# Engineering an antibody Fv against CutA

The target was the divalent-cation tolerance protein CutA.

Target sequence: MPDRPVLIMVTTGGRDDAERLGEALVVERLAACCSVVPSVHSFYYWDGQLKREHEALLLVKTVESRSEAVQEYVRSHHDYELPEILQIAVEGGSPAYLKWLEDQVSQRMR

Starting Fv: VH: QVQLVQSGAEVKKPGASVKVSCKASGYNANTLIIHWVRQAPGQGLEYMGWILRSNGWTNYAQKFQGRVTMTRDTSISTVYMEVRRLRSDDTAVYYCATISLDIDVWGQGTLVTVSS VL: DIVMTQSPSSLSASVGDRVTITCRASQNVLDLLHWYQHEPGKAPKLLIYAADNLEGGVTSRFSGSGSGTDFTLTISTLQPEDFATYYCLQNLSFPNTFGGGTKVDIK

A model of the two together, with the target as the first chain:
């Protein structure tokens, strides 16, 4: 059964954190690719106060069977009270790219 | 294939520090995460932390936070693990290893003896 | 930290015996559980990765099973060279953690 592609969005406190985490995820073969949006502006209420944060966005491209591992990896390497991690199902894409993506995170042959 | 070669055995006094090297060779060693694990006499394996060689990012197990520093020198494909303020219970064989689903390779181990 | 509890801590068995070693994680580690063989004076040697995958070059007498929190390493027919201590390792959640080890003595 093909492993469904997913996109995991992680908000980090800054570009350096996103880059370090993204590279680690790829080296560990938990992600096929990580892309960093180095500057995003976030607005939300926390403890009754409007927060205005300058953050970074890490986009983790992987498959559904690795998603739980990615999320735990991110959680255990961050000290945030509430890790900003969202999973998005990938409904489709170019077939060659989706196959490449699955191949990068498949169980390696030894 | 990746090969990890560690520096030789060391004898230190309590209060001193020790710096163990781990030289990586073979396939694209600059992108590997290097883990450090130790085993004290009569004890099991104890995980210490890791360094990502490409960018120097480190994570230390809580027991070692503040006493252990891992660094790298990419020009010679080497990582270092330093333990400061040594105690007799730091006597152990220290290993560097890749520990990954992709590549699992271990150094030969470095005996560090802390005695007064 | 995820605590990995191995049992038994030691055992004695005869050549030819089937040996079973268990590892229980304090939290779900998915399939990111690995088994190592460790002989004194040598580096640990990976036997089984990701719960049930035999590492290349490792004899098929070794097999692994389990997922989540309960894992088993099996040696189907114990040989004299299998005298060693065996460790499980989880690498899902930092810090990585080893089990306490199982020492296998040959009778």
């Amino acid at each position: 059964m093909p492993d469904r592609p997913v996109l995991i969005m992680v908000t980090t406190g800054g570009r350096d954190d996103a880059e370090r985490l993204g590279e680690a995820l790829v080296v560990e073969r938990l992600a096929a690719c990580c892309s960093v949006v180095p500057s995003v502006h976030s607005f939300y209420y926390w403890d009754g106060q409007l927060k205005r944060e300058h953050e970074a966005l890490l986009l983790v491209k992987t498959v559904e069977s690795r998603s739980e591992a990615v999320q735990e990896y991110v959680r255990s390497h961050h000290d945030y009270e509430l890790p900003e991690i969202l999973q998005i199902a990938v409904e489709g894409g170019s077939p060659a790219y989706l196959k490449w993506l699955e191949d990068q995170v498949s169980q390696r042959m030894r | 294939q990746v090969q990890l070669v560690q520096s030789g055995a060391e004898v230190k006094k309590p209060g001193a520090s020790v710096k163990v090297s781990c030289k990586a060779s073979g396939y694209n060693a600059n992108t590997l995460i290097i883990h450090w694990v130790r085993q004290a006499p009569g004890q099991g394996l104890e995980y210490m932390g890791w360094i990502l060689r490409s960018n120097g990012w480190t994570n230390y197990a809580q027991k070692f936070q503040g006493r252990v520093t891992m660094t790298r020198d990419t020009s010679i494909s080497t990582v270092y693990m330093e333990v400061r303020r040594l105690r007799s219970d730091d006597t152990a064989v220290y290993y560097c290893a890749t520990i990954s689903l992709d590549i699992d390779v271990w150094g030969q181990g470095t005996l560090v003896t802390v005695s007064s | 930290d995820i605590v990995m509890t191995q049992s038994p801590s030691s055992l004695s068995a005869s050549v030819g015996d089937r040996v079973t070693i268990t590892c229980r994680a304090s939290q779900n580690v998915l399939d990111l559980l690995h088994w190592y063989q460790h002989e004194p004076g040598k580096a640990p040697k990976l036997l089984i990765y990701a719960a049930d995958n035999l590492e290349g070059g490792v004899t098929s007498r070794f097999s692994g099973s389990g997922s989540g929190t309960d894992f088993t390493l099996t040696i189907s027919t114990l040989q004299p060279e299998d005298f060693a201590t065996y460790y499980c390792l989880q690498n899902l959640s930092f810090p990585n953690t080893f089990g306490g080890g199982t020492k296998v003595d040959i009778k």

All structures and changes in binding were predicted by computer, not measured in the laboratory.

## The light-chain loops and CDR-H2

The first candidate, L:N53S in CDR-L2, left the modelled interaction essentially unchanged. (H: and L: mark the sequentially numbered heavy and light chains; target residues have no prefix.) L:Asn53 had hydrogen-bonded to Gln107, whereas the shorter serine found no steady partner. That bond appeared dispensable, and the starting Fv remained the parent, the best design so far.

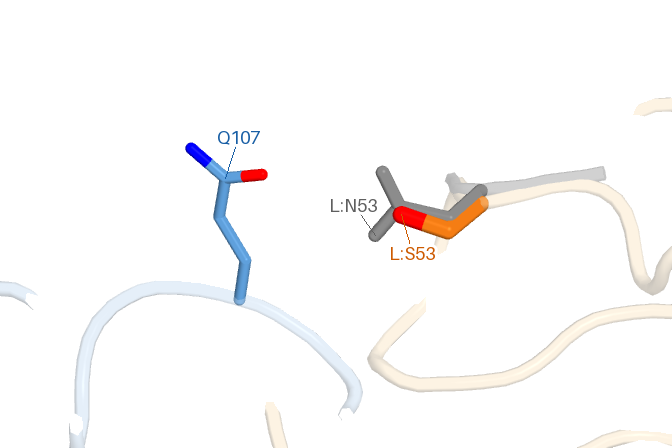
L:N53S near Gln107, with the old side chain in gray, the new one in orange and the target's residues in blue. In every panel, a dashed line is a polar contact in that particular model; some don't hold up in repeat predictions, and the text doesn't count them.

With L:L92K and L:S93N together in CDR-L3, the modelled interaction became far weaker. In the parent, L:Leu92 lay against the helical residues Ala69 and Glu72, and L:Ser93 hydrogen-bonded to Glu72. The candidate could not be placed reliably on the target, so lost nonpolar packing was only a possible explanation.

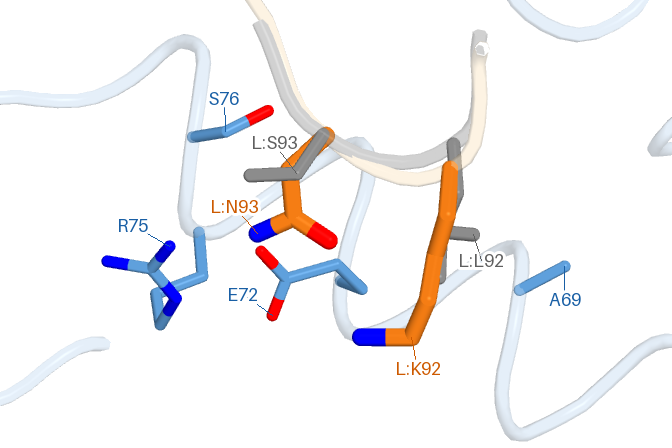
L:L92K and L:S93N, overlaid on the parent's pose beside Ala69, Glu72, Arg75 and Ser76.

Pairing H:W57R in CDR-H2 with L:L30R in CDR-L1 also weakened the modelled interaction greatly. H:Trp57 had covered Arg20, Leu21, Ala24 and His77, while L:Leu30 rested on Glu68 and Ala69. Again no trustworthy pose emerged. An arginine near Arg20 might have been repelled, but neither replacement could be blamed individually.

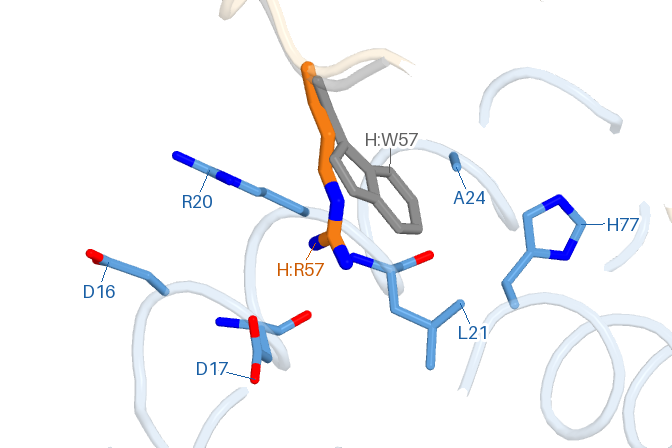
H:W57R, overlaid on the parent's pose near Arg20, Leu21, Ala24 and His77.

The CDR-L2 replacement L:E55W made little difference to the modelled interaction. Glutamate's salt bridge with Arg110 gave way to tryptophan packing against the same residue. Aromatic rings can associate favorably with arginine, so one contact may have compensated for the other. The parent was kept.

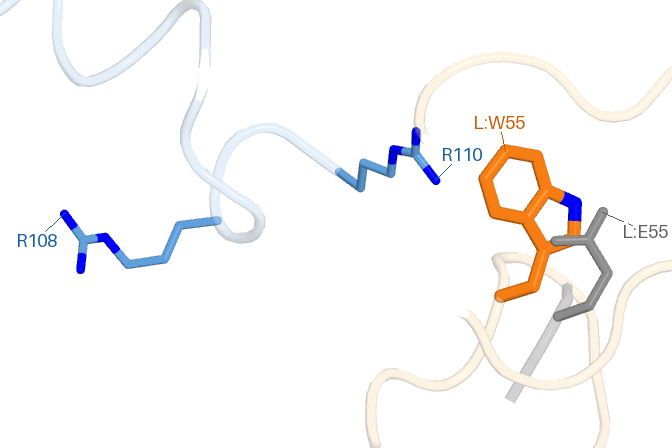
L:E55W beside Arg108 and Arg110.

After H:N59H in CDR-H2, the modelled interaction was about as strong as before. Asparagine had only grazed His77; histidine packed against it, but H:Trp57 lost its own contact there. This apparently even exchange was not adopted.

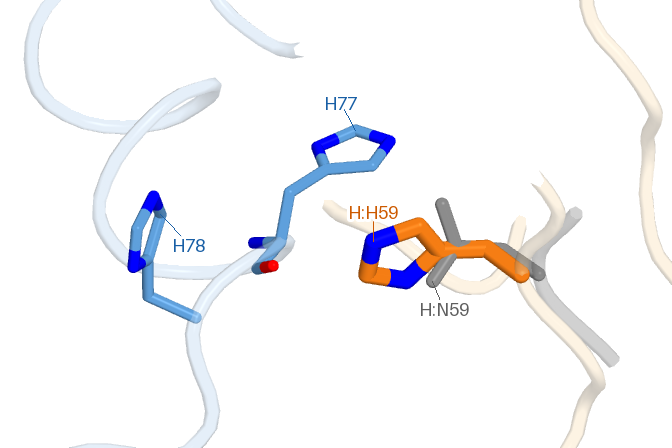
H:N59H beside His77 and His78.

## CDR-H1, CDR-L1 and the aromatic contacts

A candidate combining H:I33L in CDR-H1 with L:L32I in CDR-L1 roughly matched the parent's modelled interaction and was set aside. H:Ile33 had packed against Val27 and Glu28, and leucine kept only Glu28. Either residue at L:32 merely brushed the target. Exchanging these isomers preserved size and hydrophobicity, which probably limited the effect.

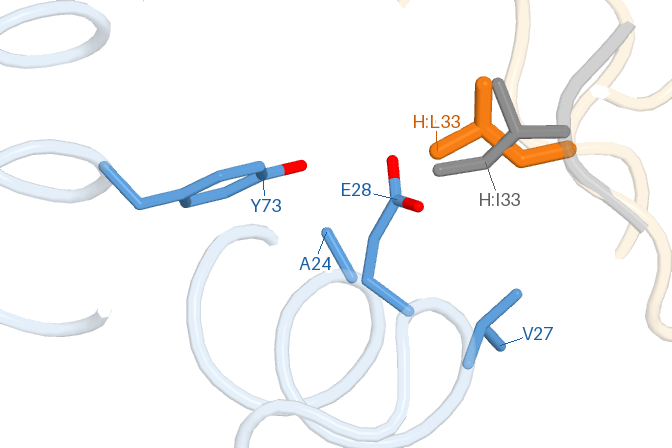
H:I33L among Ala24, Val27, Glu28 and Tyr73.

The CDR-L1 replacement L:L30I strengthened the modelled interaction, and this candidate became the parent. Isoleucine touched Glu68 and Ala69, just as leucine had. Nearby, L:Asn28 gained a hydrogen bond to Glu68, although CDR-H2 lost some packing on Ala24 and His77. Branching closer to the backbone may have settled CDR-L1 more favorably against the helix.

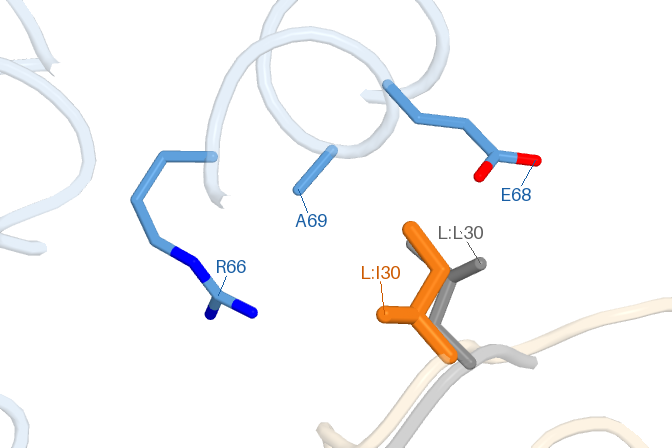
L:L30I beside Arg66, Glu68 and Ala69.

Combining L:Y49F in the framework with L:F94Y in CDR-L3 had no appreciable effect on the modelled interaction. The ring at L:49 still met Arg110, and that at L:94 still met Ser76 and His77. The hydroxyl groups removed and added seemed unimportant, and neither replacement was retained.

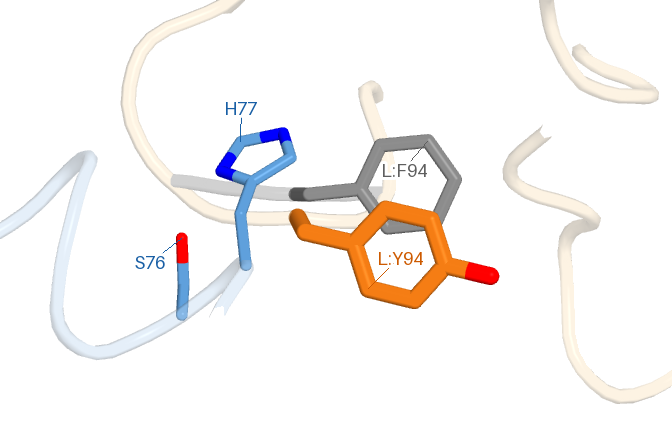
L:F94Y beside Ser76 and His77.

When H:W57Y was joined by H:I103E in CDR-H3, the modelled interaction again held level, and the parent stood. Tyrosine kept tryptophan's contact with Arg20 but lost Leu21, while H:103 traded a glancing contact with Arg110 for one with Arg108. Backbone hydrogen bonds from H:Ser100 and H:Leu101 to Arg110 also disappeared. The contacts did not explain why these losses were tolerated.

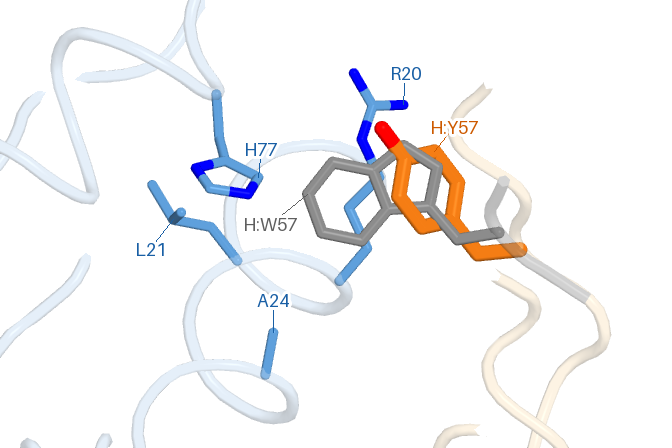
H:W57Y among Arg20, Leu21, Ala24 and His77.

With H:T31D in CDR-H1, the modelled interaction grew stronger, and the replacement was carried forward. Threonine had made no steady contact, and aspartate only skimmed Val27. Elsewhere, H:Leu52 regained Ala24 and H:Trp57 regained His77. The benefit may therefore have been indirect, arising from better seating of the neighboring CDR-H2.

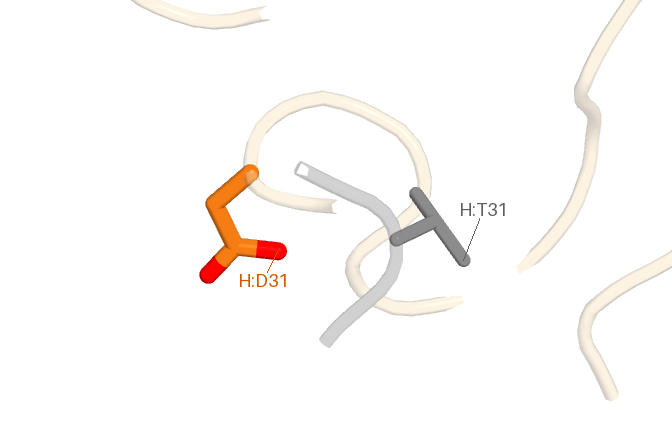
H:T31D, with the earlier binder overlaid on the candidate's pose.

## CDR-H3 and the surrounding loops

The next candidate carried H:D102F in CDR-H3 and L:F94V in CDR-L3; its modelled interaction was stronger, making it the new parent. H:Asp102 had formed a salt bridge with Arg29 and a backbone hydrogen bond to Arg110. Phenylalanine instead spread across the loop residues Arg29, Gln107, Arg108 and Met109, pairing its backbone with that of Met109. Methionine and the long stems of arginine offer nonpolar surface that plausibly suited the ring. The smaller L:Val94 still touched His77 and kept the backbone hydrogen bond to Ser76. This candidate alone could not apportion the credit.

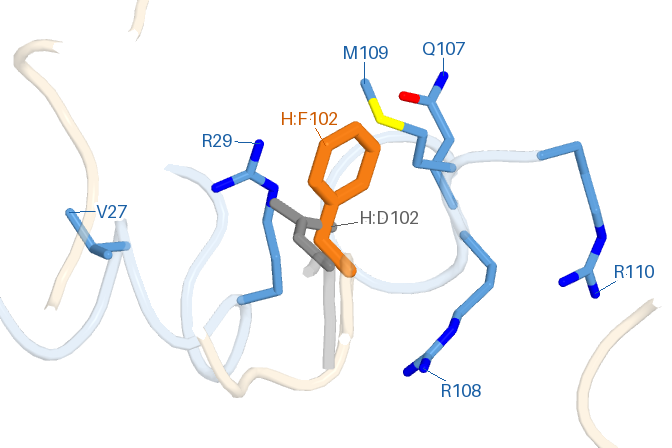
H:D102F among Arg29, Gln107, Arg108, Met109 and Arg110.

In CDR-H2, H:N55S produced no clear change in the modelled interaction and was not kept. Asparagine's hydrogen bond to Glu23 vanished, and serine scarcely reached Arg20. Adjacent H:Ser54 also bonded to Glu23, perhaps making a second donor unnecessary.

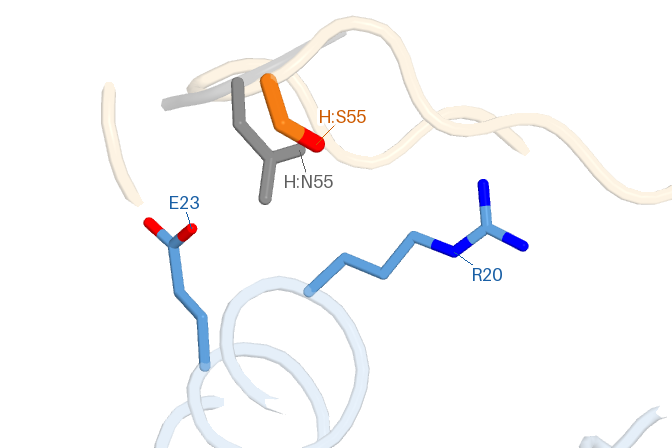
H:N55S beside Arg20 and Glu23.

Together, H:S100G and H:F102D in CDR-H3 made the modelled interaction weaker. Glycine lost serine's packing on Glu28 and its backbone hydrogen bond to Arg108. Aspartate formed salt bridges with Arg29 and Arg110 but gave up the ring's broad coverage, and H:Leu101 lost contacts with Glu28, Arg29 and Arg66. Added charge pairs apparently could not make up for a poorer fit.

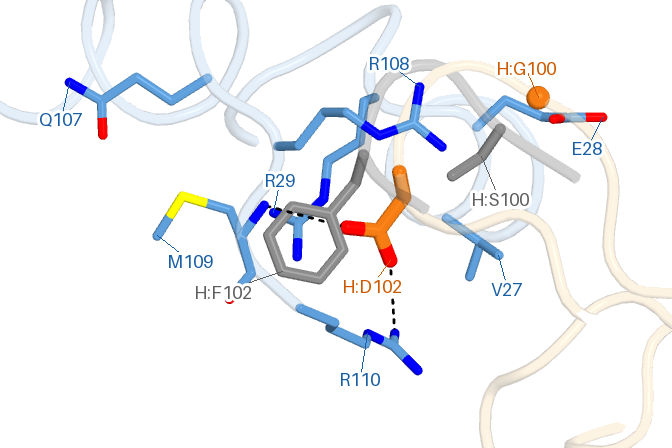
H:S100G and H:F102D near Glu28, Arg29 and the stretch from Gln107 to Arg110.

The single replacement H:W57N weakened the modelled interaction. Asparagine retained Arg20 but lost Leu21, Ala24 and His77. Taken with the earlier tyrosine and arginine candidates, this suggested that the partly nonpolar patch between the helices preferred an aromatic ring.

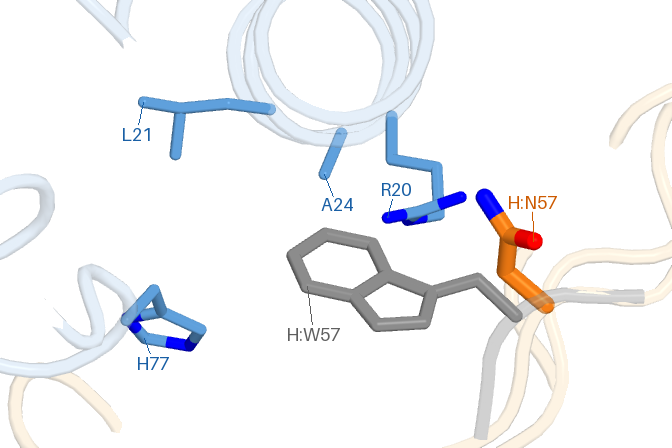
H:W57N among Arg20, Leu21, Ala24 and His77.

Introducing H:D104S in CDR-H3 with L:G56T in CDR-L2 left the modelled interaction much weaker. Direct contacts offered no explanation: before and after, H:104 only grazed Arg108 and L:56 had no steady partner. However, H:Ser100 and H:Leu101 lost backbone hydrogen bonds to Arg108 and Glu28, respectively. One or both original residues may have supported the shape of CDR-H3.

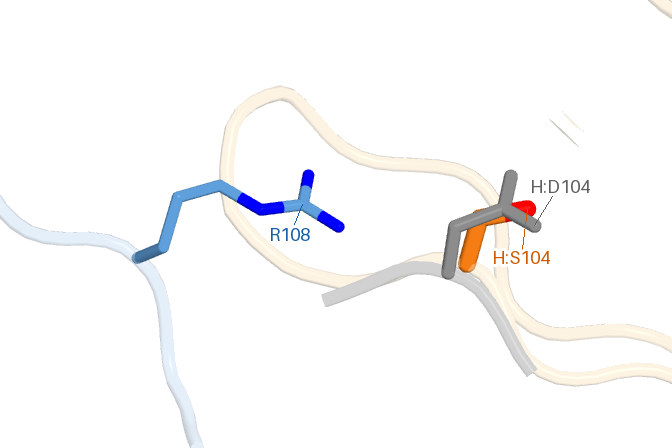
H:D104S beside Arg108.

For H:N55D in CDR-H2 combined with L:L32F in CDR-L1, the modelled interaction weakened sharply. Aspartate exchanged the hydrogen bond to Glu23 for a salt bridge with Arg20, and phenylalanine added Ala69 to leucine's contact with the target's Leu30. Meanwhile, H:Leu52 lost Ala24 and Val27, and H:Leu101 lost its backbone bond to Glu28. The new charge, the extra bulk or both may have displaced these neighbors.

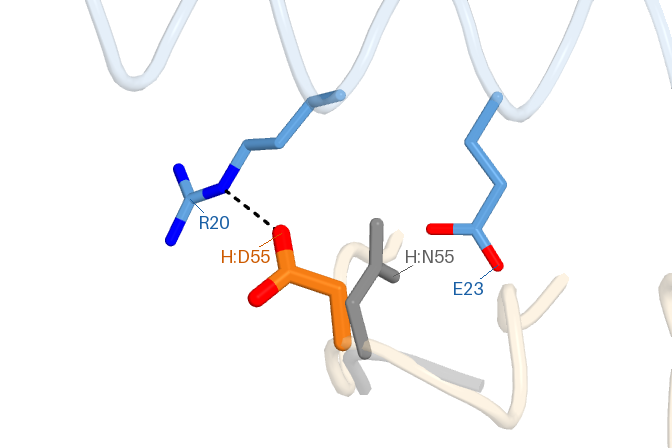
H:N55D beside Arg20 and Glu23.

Made alone, the reversal H:F102D gave a weaker modelled interaction. Aspartate restored the Arg29 salt bridge and hydrogen-bonded to the backbone of Met109 and Arg110, but packing on Gln107 and Arg108 was lost, as was the contact of H:Ile103 with Met109. Because L:Val94 stayed in place, this comparison isolated an advantage for phenylalanine, probably its broader packing.

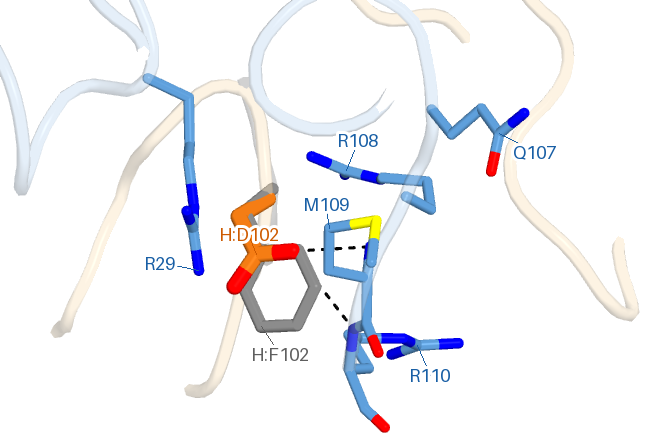
H:F102D among Arg29, Gln107, Arg108, Met109 and Arg110.

## The interface as a whole

The best design carried L:L30I, H:T31D, H:D102F and L:F94V, and its modelled interaction was far stronger than that of the starting Fv.

Final Fv: VH: QVQLVQSGAEVKKPGASVKVSCKASGYNANDLIIHWVRQAPGQGLEYMGWILRSNGWTNYAQKFQGRVTMTRDTSISTVYMEVRRLRSDDTAVYYCATISLFIDVWGQGTLVTVSS VL: DIVMTQSPSSLSASVGDRVTITCRASQNVIDLLHWYQHEPGKAPKLLIYAADNLEGGVTSRFSGSGSGTDFTLTISTLQPEDFATYYCLQNLSVPNTFGGGTKVDIK

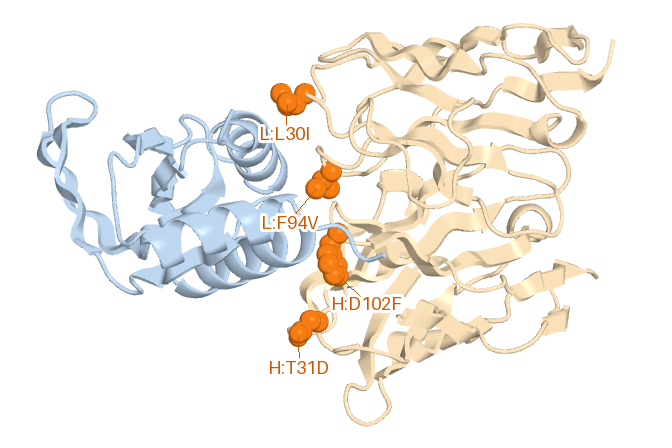
The final complex, with CutA in pale blue, the Fv in pale orange and side chains that differ from the start as orange spheres.

The predictions favored aromatic side chains at two sites: H:Phe102 against Arg29 and the target's C-terminal loop, and H:Trp57 across Arg20, Leu21, Ala24 and His77. Aliphatic residues supplied much of the remaining packing, with H:Leu52 on Ala24 and Val27, H:Leu101 on Arg29 and Arg66, and L:Ile30 and L:Leu92 around Ala69. Isoleucine was preferred to leucine at L:30, and aspartate to threonine at the peripheral H:31. Backbone hydrogen bonds anchored CDR-H3, while L:53, L:55, L:94 and H:59 tolerated the alternatives tried.

The predictions argued against replacing either aromatic anchor with a small polar residue, even to gain a salt bridge. Paired replacements, whose individual effects remained uncertain, also cautioned against positive charges at hydrophobic contacts, against combining an acid at H:55 with bulk at L:32, and against altering H:Asp104 and L:Gly56 together, however little those two touched the target.